# Substitutions in an antibody against a DUF7683 protein

The surface covered by the antibody combined exposed strands, short helical stretches and loops, with acidic side chains lying beside nonpolar patches. It belonged to a DUF7683 domain-containing protein from Gammaproteobacteria. All structures and binding effects described here were computational predictions, not measurements.

Target sequence: MSNAIDGIKRAVAGYSKFANESGTHNIEVDYELKPIKLSLLQEWFDVDPEDEDVAARYLINSIEINEEQAKALQPYVIDGVIDLDKYDFRLECYTDE

Starting antibody Fv: VH: EVKLVESGGGLVQPGGSLRLSCATSGFTFSDYHMAWVRQPPGKALEWLAFIRTEAEGGTTDYSASVKGRFTISRDNSQSILYLQMNTLRAEDSATYYCARVDVKSEKYDYWGQGTLVTVSA VL: QVLMTQTPLSLPVSLGDQASISCRSSQSFPPRRLLSGLEWYLQKPGQSPKLLIYKLILPFSGVPDRFSGSGSGTDFTLKISRVEAEDLGVYYCFQSVYLPPTFGGGTKLEIK

Structure prediction before any mutation:
């Protein structure tokens, strides 16, 4: 049977470096990504492709992006620049409403 | 095999204190957040308290029902989670569960069998 | 705090039926955070709760594919495509998007 993972889309979200722990008004930019092969994401984020944790295997968790990962992801950003000096970026998933 | 075993429950008078323990094995305890959840007999689950890993600052959160009376703590060297319960009330009577919480996915994936606390005059 | 309201309180079914359990939150979950802190648990009599679904839609290890989660905003659903005897018990939704985390009141799945 198909599951809801088939409808997942990816974005990078830039968070204010001064956001509080409550998360109120933390996101400053939100860049949609072009489709990326799962195997490339797993390589860039050092994810085990056989991890029993589905969220880990499919990179569904919010994951902080480092410089190397930002360079790898930049070509897939539809509109925007991943500027790690300005924001803390995280790889995130969403579904269309 | 991931195991969590609660202990320290029992009968106590109102205003008394108890300290619950949750002995863990089968995983690297210090890599996980931990939580306490209770269930009064025949009633729904109630979230109580949460403690983060040391890497995430070791901070705690409490439900309003227990804040100021209960203290969650952890001993990473012994892989034991604690709940110090003070100023106990009749409404604190419940089965108390500890649960492991994954840092990245935040899932409460493994729970102990529970320990019964009865607060009665 | 966020109130999670489950309906129905009791759901009588025949084996092989589809079952749907509803959970509604008093606060809307943000669309970009939808896959973050909504979980479903099954508690069988005399047992501790067992995780079924996390991040709204993801099955936990060993959970049969007849279980599926869905929803958005304030409305969330757990579906069981064909109820088996091992599925009987009390189901809880749980949110950890907002502090403090909160459980729903529970839904008892039982045989007619």
């Amino acid at each position: 049977m198909s599951n809801a993972i088939d409808g997942i889309k990816r974005a990078v979200a830039g968070y204010s470096k001064f956001a509080n722990e409550s998360g109120t008004h933390n996101i400053e930019v939100d860049y949609e990504l072009k489709p990326i092969k799962l195997s490339l994401l797993q390589e860039w984020f050092d994810v085990d492709p056989e991890d029993e944790d589905v969220a880990a295997r499919y990179l569904i968790n919010s994951i902080e992006i480092n410089e190397e990962q930002a360079k790898a992801l930049q070509p897939y950003v539809i509109d925007g620049v991943i500027d790690l000096d300005k924001y803390d970026f995280r790889l995130e998933c969403y579904t269309d409403e | 095999e991931v195991k969590l075993v609660e202990s320290g429950g029992g009968l106590v008078q109102p205003g008394g204190s108890l300290r619950l323990s949750c002995a863990t094995s089968g995983f690297t305890f210090s890599d996980y957040h931990m939580a306490w959840v209770r269930q009064p007999p025949g009633k729904a689950l109630e979230w109580l308290a949460f403690i983060r890993t040391e890497a995430e600052g070791g901070t705690t959160d409490y439900s309003a029902s227990v804040k100021g009376r209960f203290t969650i703590s952890r001993d990473n060297s012994q892989s034991i989670l604690y709940l110090q319960m003070n100023t106990l009330r009749a409404e604190d009577s419940a089965t108390y569960y500890c649960a492991r919480v994954d840092v990245k996915s935040e899932k409460y994936d493994y729970w102990g069998q529970g320990t019964l606390v009865t607060v009665s005059a | 705090q966020v109130l999670m309201t489950q309906t129905p309180l009791s759901l009588p079914v025949s084996l092989g039926d589809q079952a749907s359990i509803s959970c509604r939150s008093s606060q809307s979950f943000p669309p970009r955070r939808l896959l973050s802190g909504l979980e479903w648990y099954l508690q069988k009599p005399g047992q501790s709760p067992k995780l079924l679904i996390y991040k709204l839609i993801l099955p936990f290890s060993g959970v049969p594919d007849r279980f599926s989660g869905s929803g958005s905003g304030t409305d969330f659903t757990l579906k069981i495509s064909r109820v088996e005897a091992e599925d009987l018990g009390v189901y809880y939704c749980f949110q950890s998007v907002y502090l403090p985390p909160t459980f729903g009141g529970g839904t008892k799945l039982e045989i007619k």

Residues are numbered sequentially along each chain, not by an antibody convention.

The light chain supplied most of the starting interface. In CDR-L1, Arg32 formed a salt bridge with target Asp30, and Leu35 lay against target Ile8 and Ile60. CDR-L2 and the neighboring framework residue Tyr54 covered the area around target Ala55. In CDR-H3, heavy-chain Lys107 paired with target Asp53, while heavy-chain Asp102 brought a like charge nearby. Each mutant was built on and compared with the working design, the best one up to that point.

## Light-chain R32E

Predicted binding was essentially unchanged by light-chain R32E, and the substitution was not kept. Glu32 lost the arginine's contacts with target Asp30 and Tyr94 and found no steady partner. Elsewhere, light-chain Leu35 and Ser72 reached target Cys93 and Glu97, respectively. Tolerance of a charge reversal suggested that the salt bridge was dispensable, as exposed ion pairs competing with water often are.

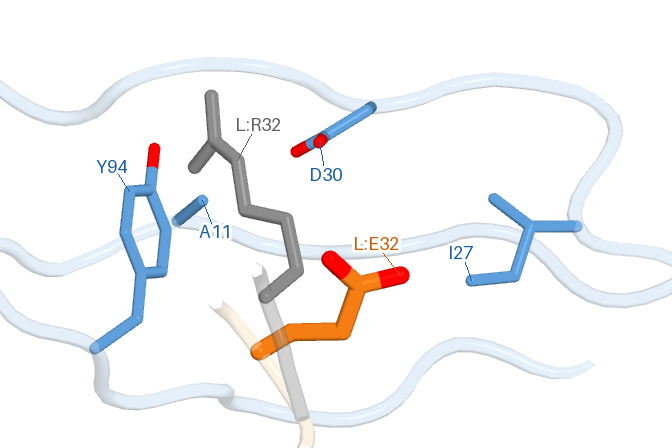
Light-chain R32E near target Asp30 and Tyr94, with the old side chain in gray, the new one in orange and target residues in blue. These views use one predicted model apiece and draw its polar contacts as dashes; the text goes by what most predictions agree on, which may be fewer bonds.

## Heavy-chain S105R

The heavy-chain S105R mutant underperformed in silico. Ser105, in CDR-H3, had only grazed target Asp53, Ala55 and Asn61. Arginine might seem suited to a nearby aspartate, but the mutant could not be placed reliably on the target. Its bulk was one possible cause.

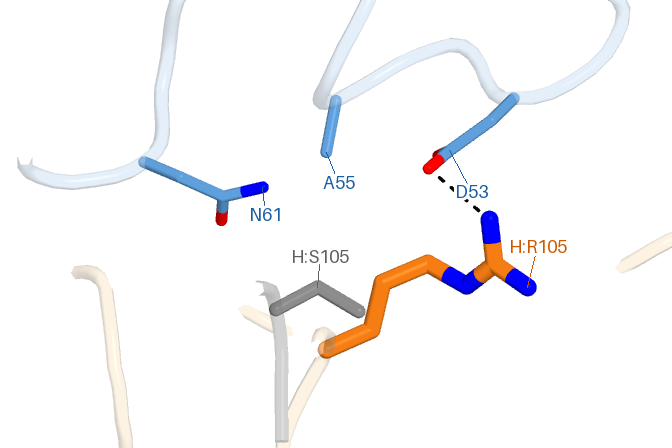
Heavy-chain S105R beside target Asp53, Ala55 and Asn61.

## Light-chain P31Y and L58Y

Combining light-chain P31Y and L58Y decreased predicted affinity. Pro31 had rested against target Glu97, and Leu58, in CDR-L2, against target Ala55 and Ile60. The mutant's binding geometry was uncertain. Either aromatic ring could have crowded the interface, and their effects could not be separated.

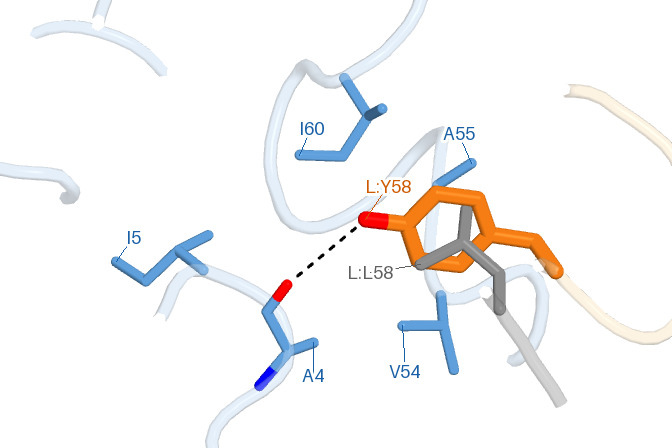
Light-chain L58Y with target Val54, Ala55 and Ile60.

## Heavy-chain A55S and light-chain L34N

With heavy-chain A55S and light-chain L34N, the modelled interface improved, and both entered the working design. Heavy-chain position 55, in CDR-H2, had no steady target contact before or after. In CDR-L1, Leu34 had merely brushed target Thr95, whereas Asn34 settled against it and hydrogen-bonded to its backbone and side chain.

Light-chain Leu35 also gained contacts with target Cys93 and Tyr94, although light-chain Lys55 left target Ala55. An amide can satisfy polar groups that leucine cannot, making L34N the likelier contributor, but neither substitution was tested alone.

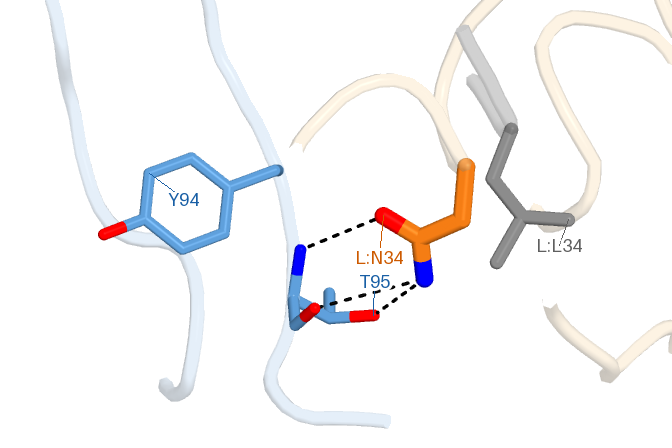
Light-chain L34N next to target Tyr94 and Thr95.

## Light-chain L35E and L99T

Predicted binding was greatly reduced by light-chain L35E with L99T. Leu35 had lain along target Cys93, Tyr94 and Thr95, while Leu99, in CDR-L3, had no consistent partner. No dependable complex emerged. Burying a carboxylate against an acidic target was a plausible penalty, though L99T could also have contributed.

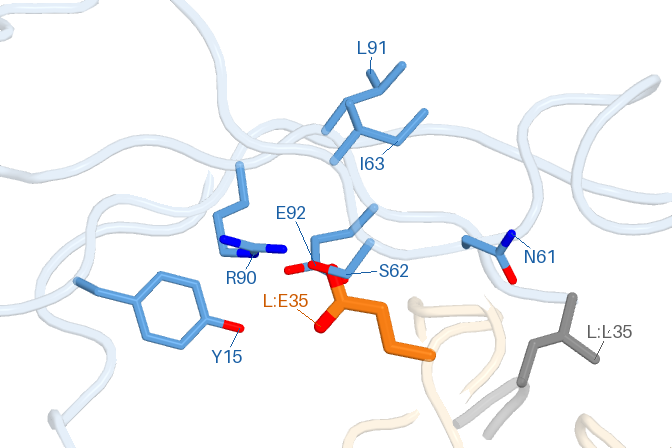
Light-chain L35E, overlaid on the working design's pose, near target Asn61, Ser62 and Glu92.

## Light-chain L35N and K55Q

The mutant carrying light-chain L35N and K55Q underperformed badly in silico. It replaced both the leucine beside target Cys93 and Tyr94 and the lysine beside target Ile60 and Asn61, and its position on the target was unresolved. This again fitted a need for nonpolar character at light-chain position 35, without isolating it.

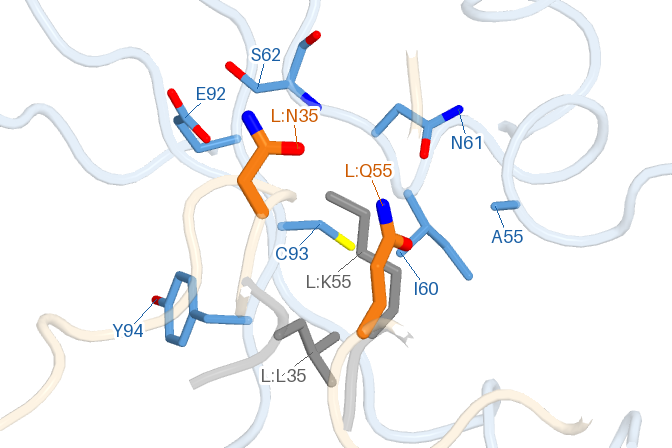
Light-chain L35N and K55Q, superimposed on the working design's pose, with target Ile60, Asn61, Cys93 and Tyr94.

## Light-chain L99P

Light-chain L99P left predicted affinity about level and was not adopted. Unlike the leucine, Pro99 met target Thr24, and light-chain Leu58 additionally touched target Val54. These extra contacts brought no evident net benefit.

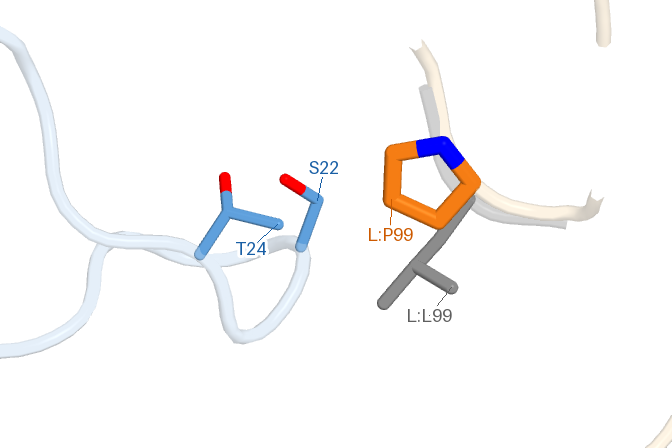
Light-chain L99P near target Ser22 and Thr24.

## Light-chain L58M

Predicted affinity decreased with light-chain L58M. Methionine retained the leucine's contacts with target Ala55 and Ile60 and added Met1 and Val54, so the contacts alone did not explain the result. Branched leucine may have fitted this nonpolar patch better, with less flexibility to lose on binding.

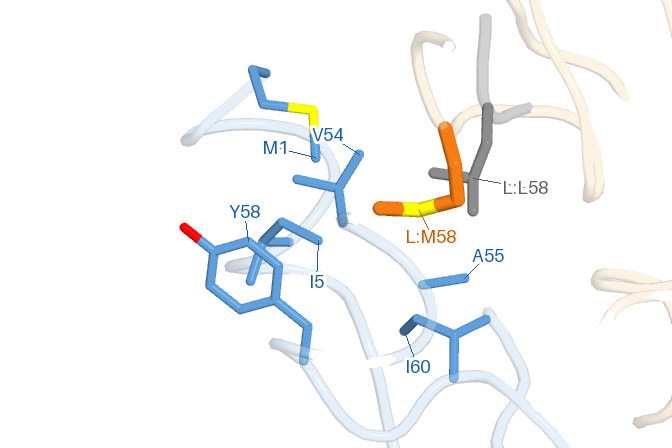
Light-chain L58M among target Met1, Val54, Ala55 and Ile60.

## Light-chain R32I and N34P

The modelled interface deteriorated sharply with light-chain R32I and N34P. In the working design, Arg32 had paired with target Glu32 and touched Tyr94, while Asn34 bonded to target Thr95. The mutant gave no trustworthy arrangement to inspect. Proline cannot donate hydrogen bonds and restricts the backbone, so it may have disrupted CDR-L1, although isoleucine's share was unknown.

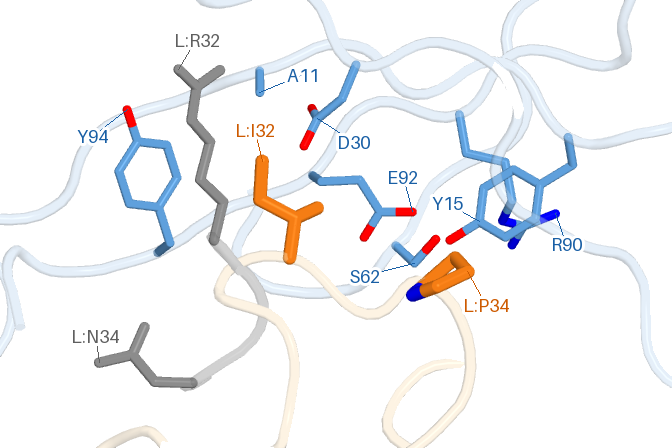
Light-chain R32I and N34P, laid over the working design's pose, with target Asp30, Glu92 and Tyr94.

## Light-chain P31H and N34Q

Together, light-chain P31H and N34Q reduced predicted binding. His31 leaned on target Tyr94, where proline had only skimmed target Asp30. Gln34, however, lost the hydrogen bonds to target Thr95. Glutamine carries the same amide as asparagine on a longer arm, which may have put it out of register.

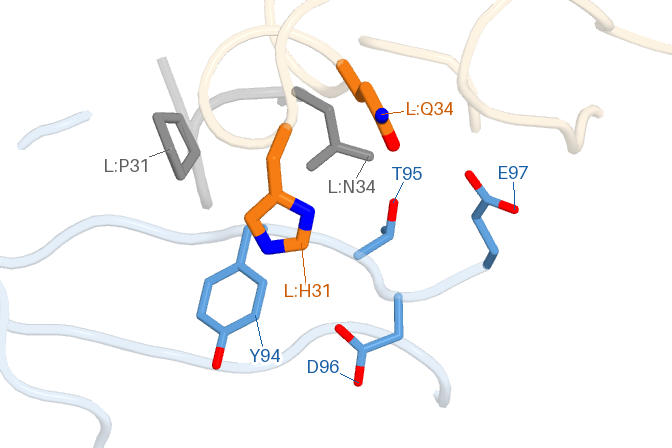
Light-chain N34Q and P31H beside target Tyr94, Thr95, Asp96 and Glu97.

## Light-chain R33H

Light-chain R33H made no appreciable difference to predicted binding, so arginine stayed. Histidine preserved the contact with target Glu92 and added Ile27, while light-chain Ser72 parted from target Glu97. A full positive charge therefore seemed unnecessary here, despite the acidic neighbor.

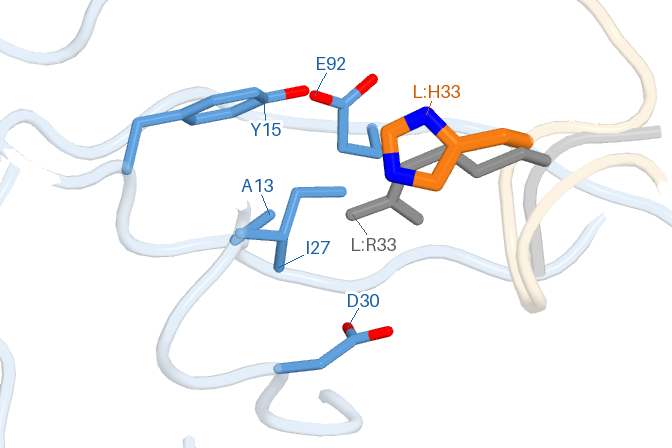
Light-chain R33H with target Ile27 and Glu92.

## Heavy-chain S105T and light-chain N34S

Pairing heavy-chain S105T with light-chain N34S gave a mutant that underperformed in silico. Thr105 gained contact with target Ala55, and light-chain Lys55 formed a hydrogen bond to target Asn61. Ser34, though, scarcely reached target Tyr94 and Thr95 and lost the asparagine's hydrogen bonds. Serine may have been too short, or the threonine may have carried its own cost.

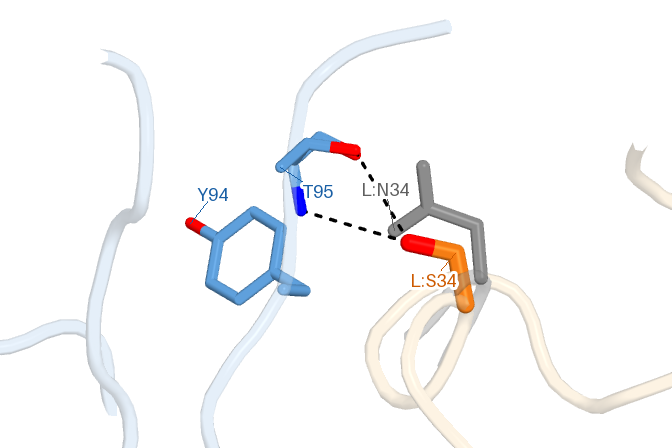
Light-chain N34S near target Tyr94 and Thr95.

## Light-chain Y54L

Predicted affinity decreased steeply with light-chain Y54L. This framework tyrosine had hydrogen-bonded to target Asp53 and covered Ala55, and without it the antibody had no well-defined placement. Leucine removed both the ring and the hydroxyl, so the mutant showed the residue's importance without revealing which feature mattered.

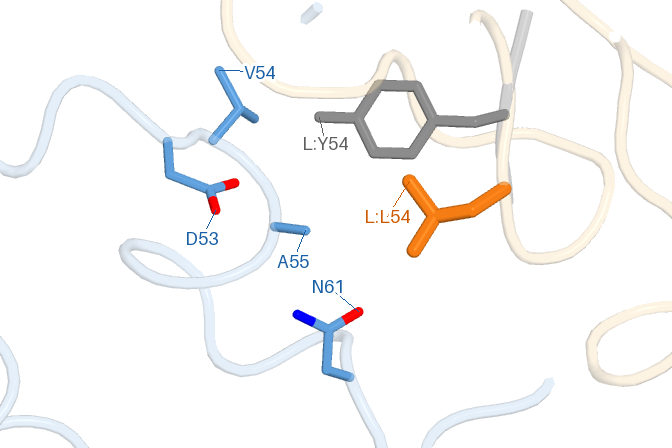
Light-chain Y54L beside target Asp53, Val54, Ala55 and Asn61.

## Light-chain P31S and R32K

Light-chain P31S with R32K caused the modelled interface to deteriorate. Ser31 bonded to the backbone of target Thr95, while light-chain Asn34 shifted its hydrogen bonds from that residue to target Cys93. Lys32 lost the salt bridge to target Glu32 and most of the contact with Tyr94. Keeping the charge did not keep the packing, and removing proline may also have loosened the loop.

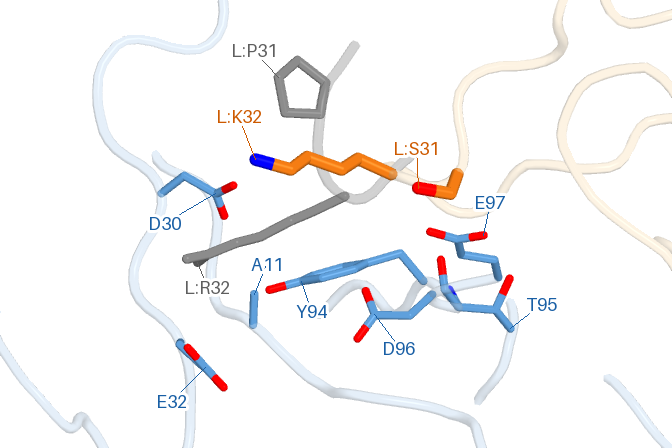
Light-chain R32K and P31S with target Asp30, Glu32, Tyr94 and Thr95.

## Heavy-chain S105E

Predicted binding was reduced by heavy-chain S105E. Serine had lightly touched target Asn61, whereas glutamate placed a negative charge near target Asp53, which lost its salt bridge to heavy-chain Lys107. Repulsion probably contributed, but since arginine had also fared poorly, limited room was the broader inference.

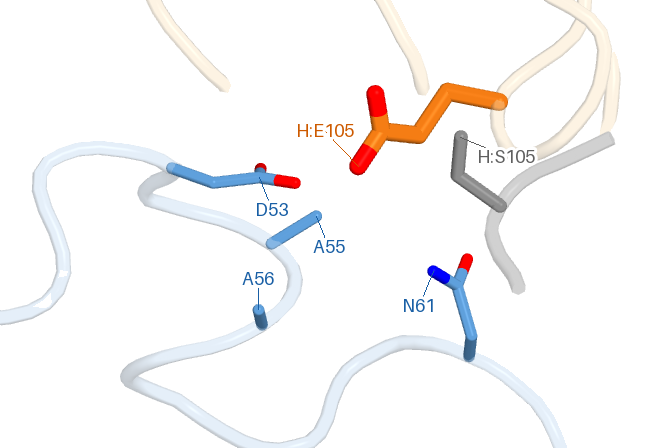
Heavy-chain S105E near target Asp53, Ala55 and Asn61.

## Light-chain R33S

The light-chain R33S mutant outperformed the working design in silico and replaced it. Serine maintained contact with target Glu92. Nearby, light-chain Pro30 reached target Ile27 and light-chain Arg32 settled against target Ala11 and Asp30, although light-chain Asn34 lost its bond to the side chain of target Thr95. A small residue may have let the loop seat more closely than arginine or histidine allowed.

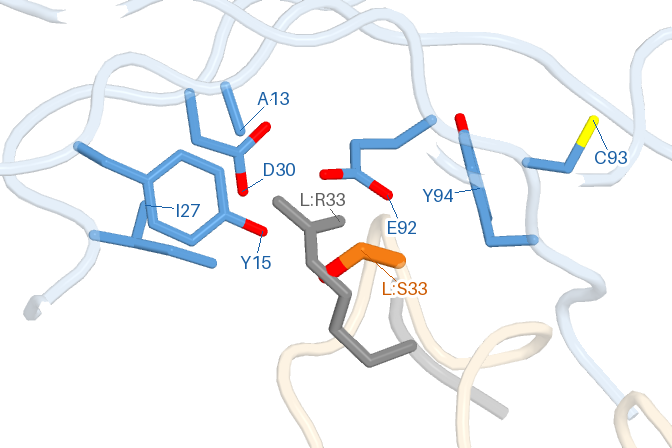
Light-chain R33S among target Ile27, Asp30, Glu92 and Tyr94.

## Heavy-chain S105R and light-chain L58F

A large decrease in predicted affinity followed heavy-chain S105R with light-chain L58F. Ser105 had sat at the fringe of target Asp53 and Asn61, and Leu58 against target Val54, Ala55 and Ile60. The new complex was too uncertain to interpret. S105R had already been unfavorable alone, so any added penalty from phenylalanine remained conjecture.

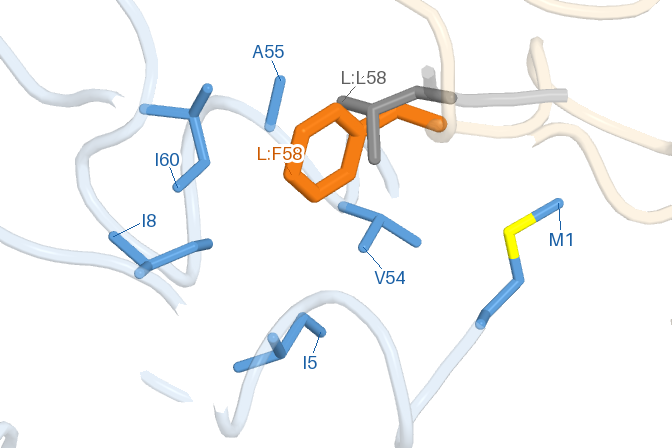
Light-chain L58F with target Val54, Ala55 and Ile60.

## Light-chain R32L

Predicted affinity increased with light-chain R32L, which was carried forward. Leucine gave up the salt bridges to target Asp30 and Glu32 but lay against both residues, as well as Ala11 and Tyr94. Light-chain Asn34 gained a backbone-to-backbone hydrogen bond with target Cys93, while light-chain Tyr54 lost its bond to target Asp53. Together with the neutral outcome of R32E, this suggested that fit mattered more than charge here.

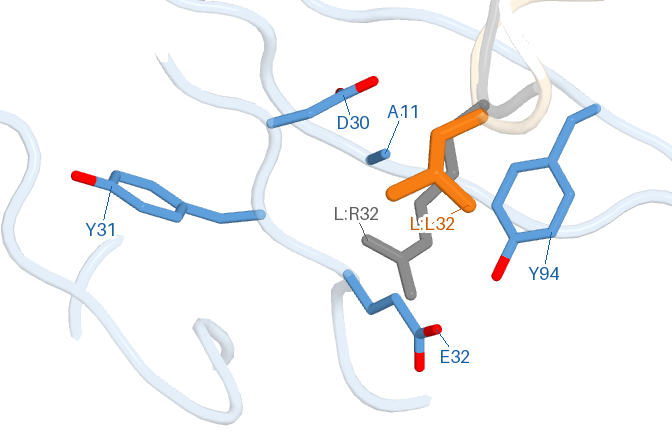
Light-chain R32L beside target Ala11, Asp30, Glu32 and Tyr94.

## The resulting design

The best design carried heavy-chain A55S and light-chain R32L, R33S and L34N. It far outperformed the starting antibody in silico, though its interface was modelled with only moderate confidence.

Final sequence: VH: EVKLVESGGGLVQPGGSLRLSCATSGFTFSDYHMAWVRQPPGKALEWLAFIRTESEGGTTDYSASVKGRFTISRDNSQSILYLQMNTLRAEDSATYYCARVDVKSEKYDYWGQGTLVTVSA VL: QVLMTQTPLSLPVSLGDQASISCRSSQSFPPLSNLSGLEWYLQKPGQSPKLLIYKLILPFSGVPDRFSGSGSGTDFTLKISRVEAEDLGVYYCFQSVYLPPTFGGGTKLEIK

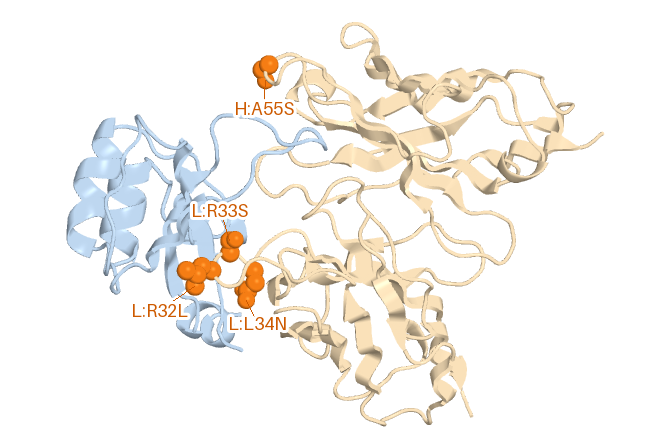
The final complex, with the target in pale blue, the antibody in pale orange and side chains differing from the start as orange spheres.

## What the predictions favored

The predictions favored a CDR-L1 seated closely along target Glu92 to Thr95. In the light chain, this meant leucine at 32 for packing, a small serine at 33, asparagine at 34 for hydrogen bonding, and a nonpolar leucine at 35 against target Ile8, Ile60, Cys93 and Tyr94. The backbones of light-chain Asn34 and Leu35 also bonded to that of target Cys93. Evidence for these last two positions came only from paired substitutions.

Around target Ala55, the preferred residues were light-chain Tyr54 and Leu58. The tyrosine's ring may have mattered more than its hydroxyl, since the best design lacked its hydrogen bond to target Asp53. That aspartate remained paired with heavy-chain Lys107, and nearby heavy-chain position 105 did best as serine.

The changes to avoid were larger residues at heavy-chain 105 or light-chain 58, loss of light-chain Tyr54 and, less certainly, polar residues at light-chain 35 or replacement of light-chain Pro31 or Asn34. Although the target was acidic, the predictions rewarded close fit and backbone hydrogen bonding more than positive charge.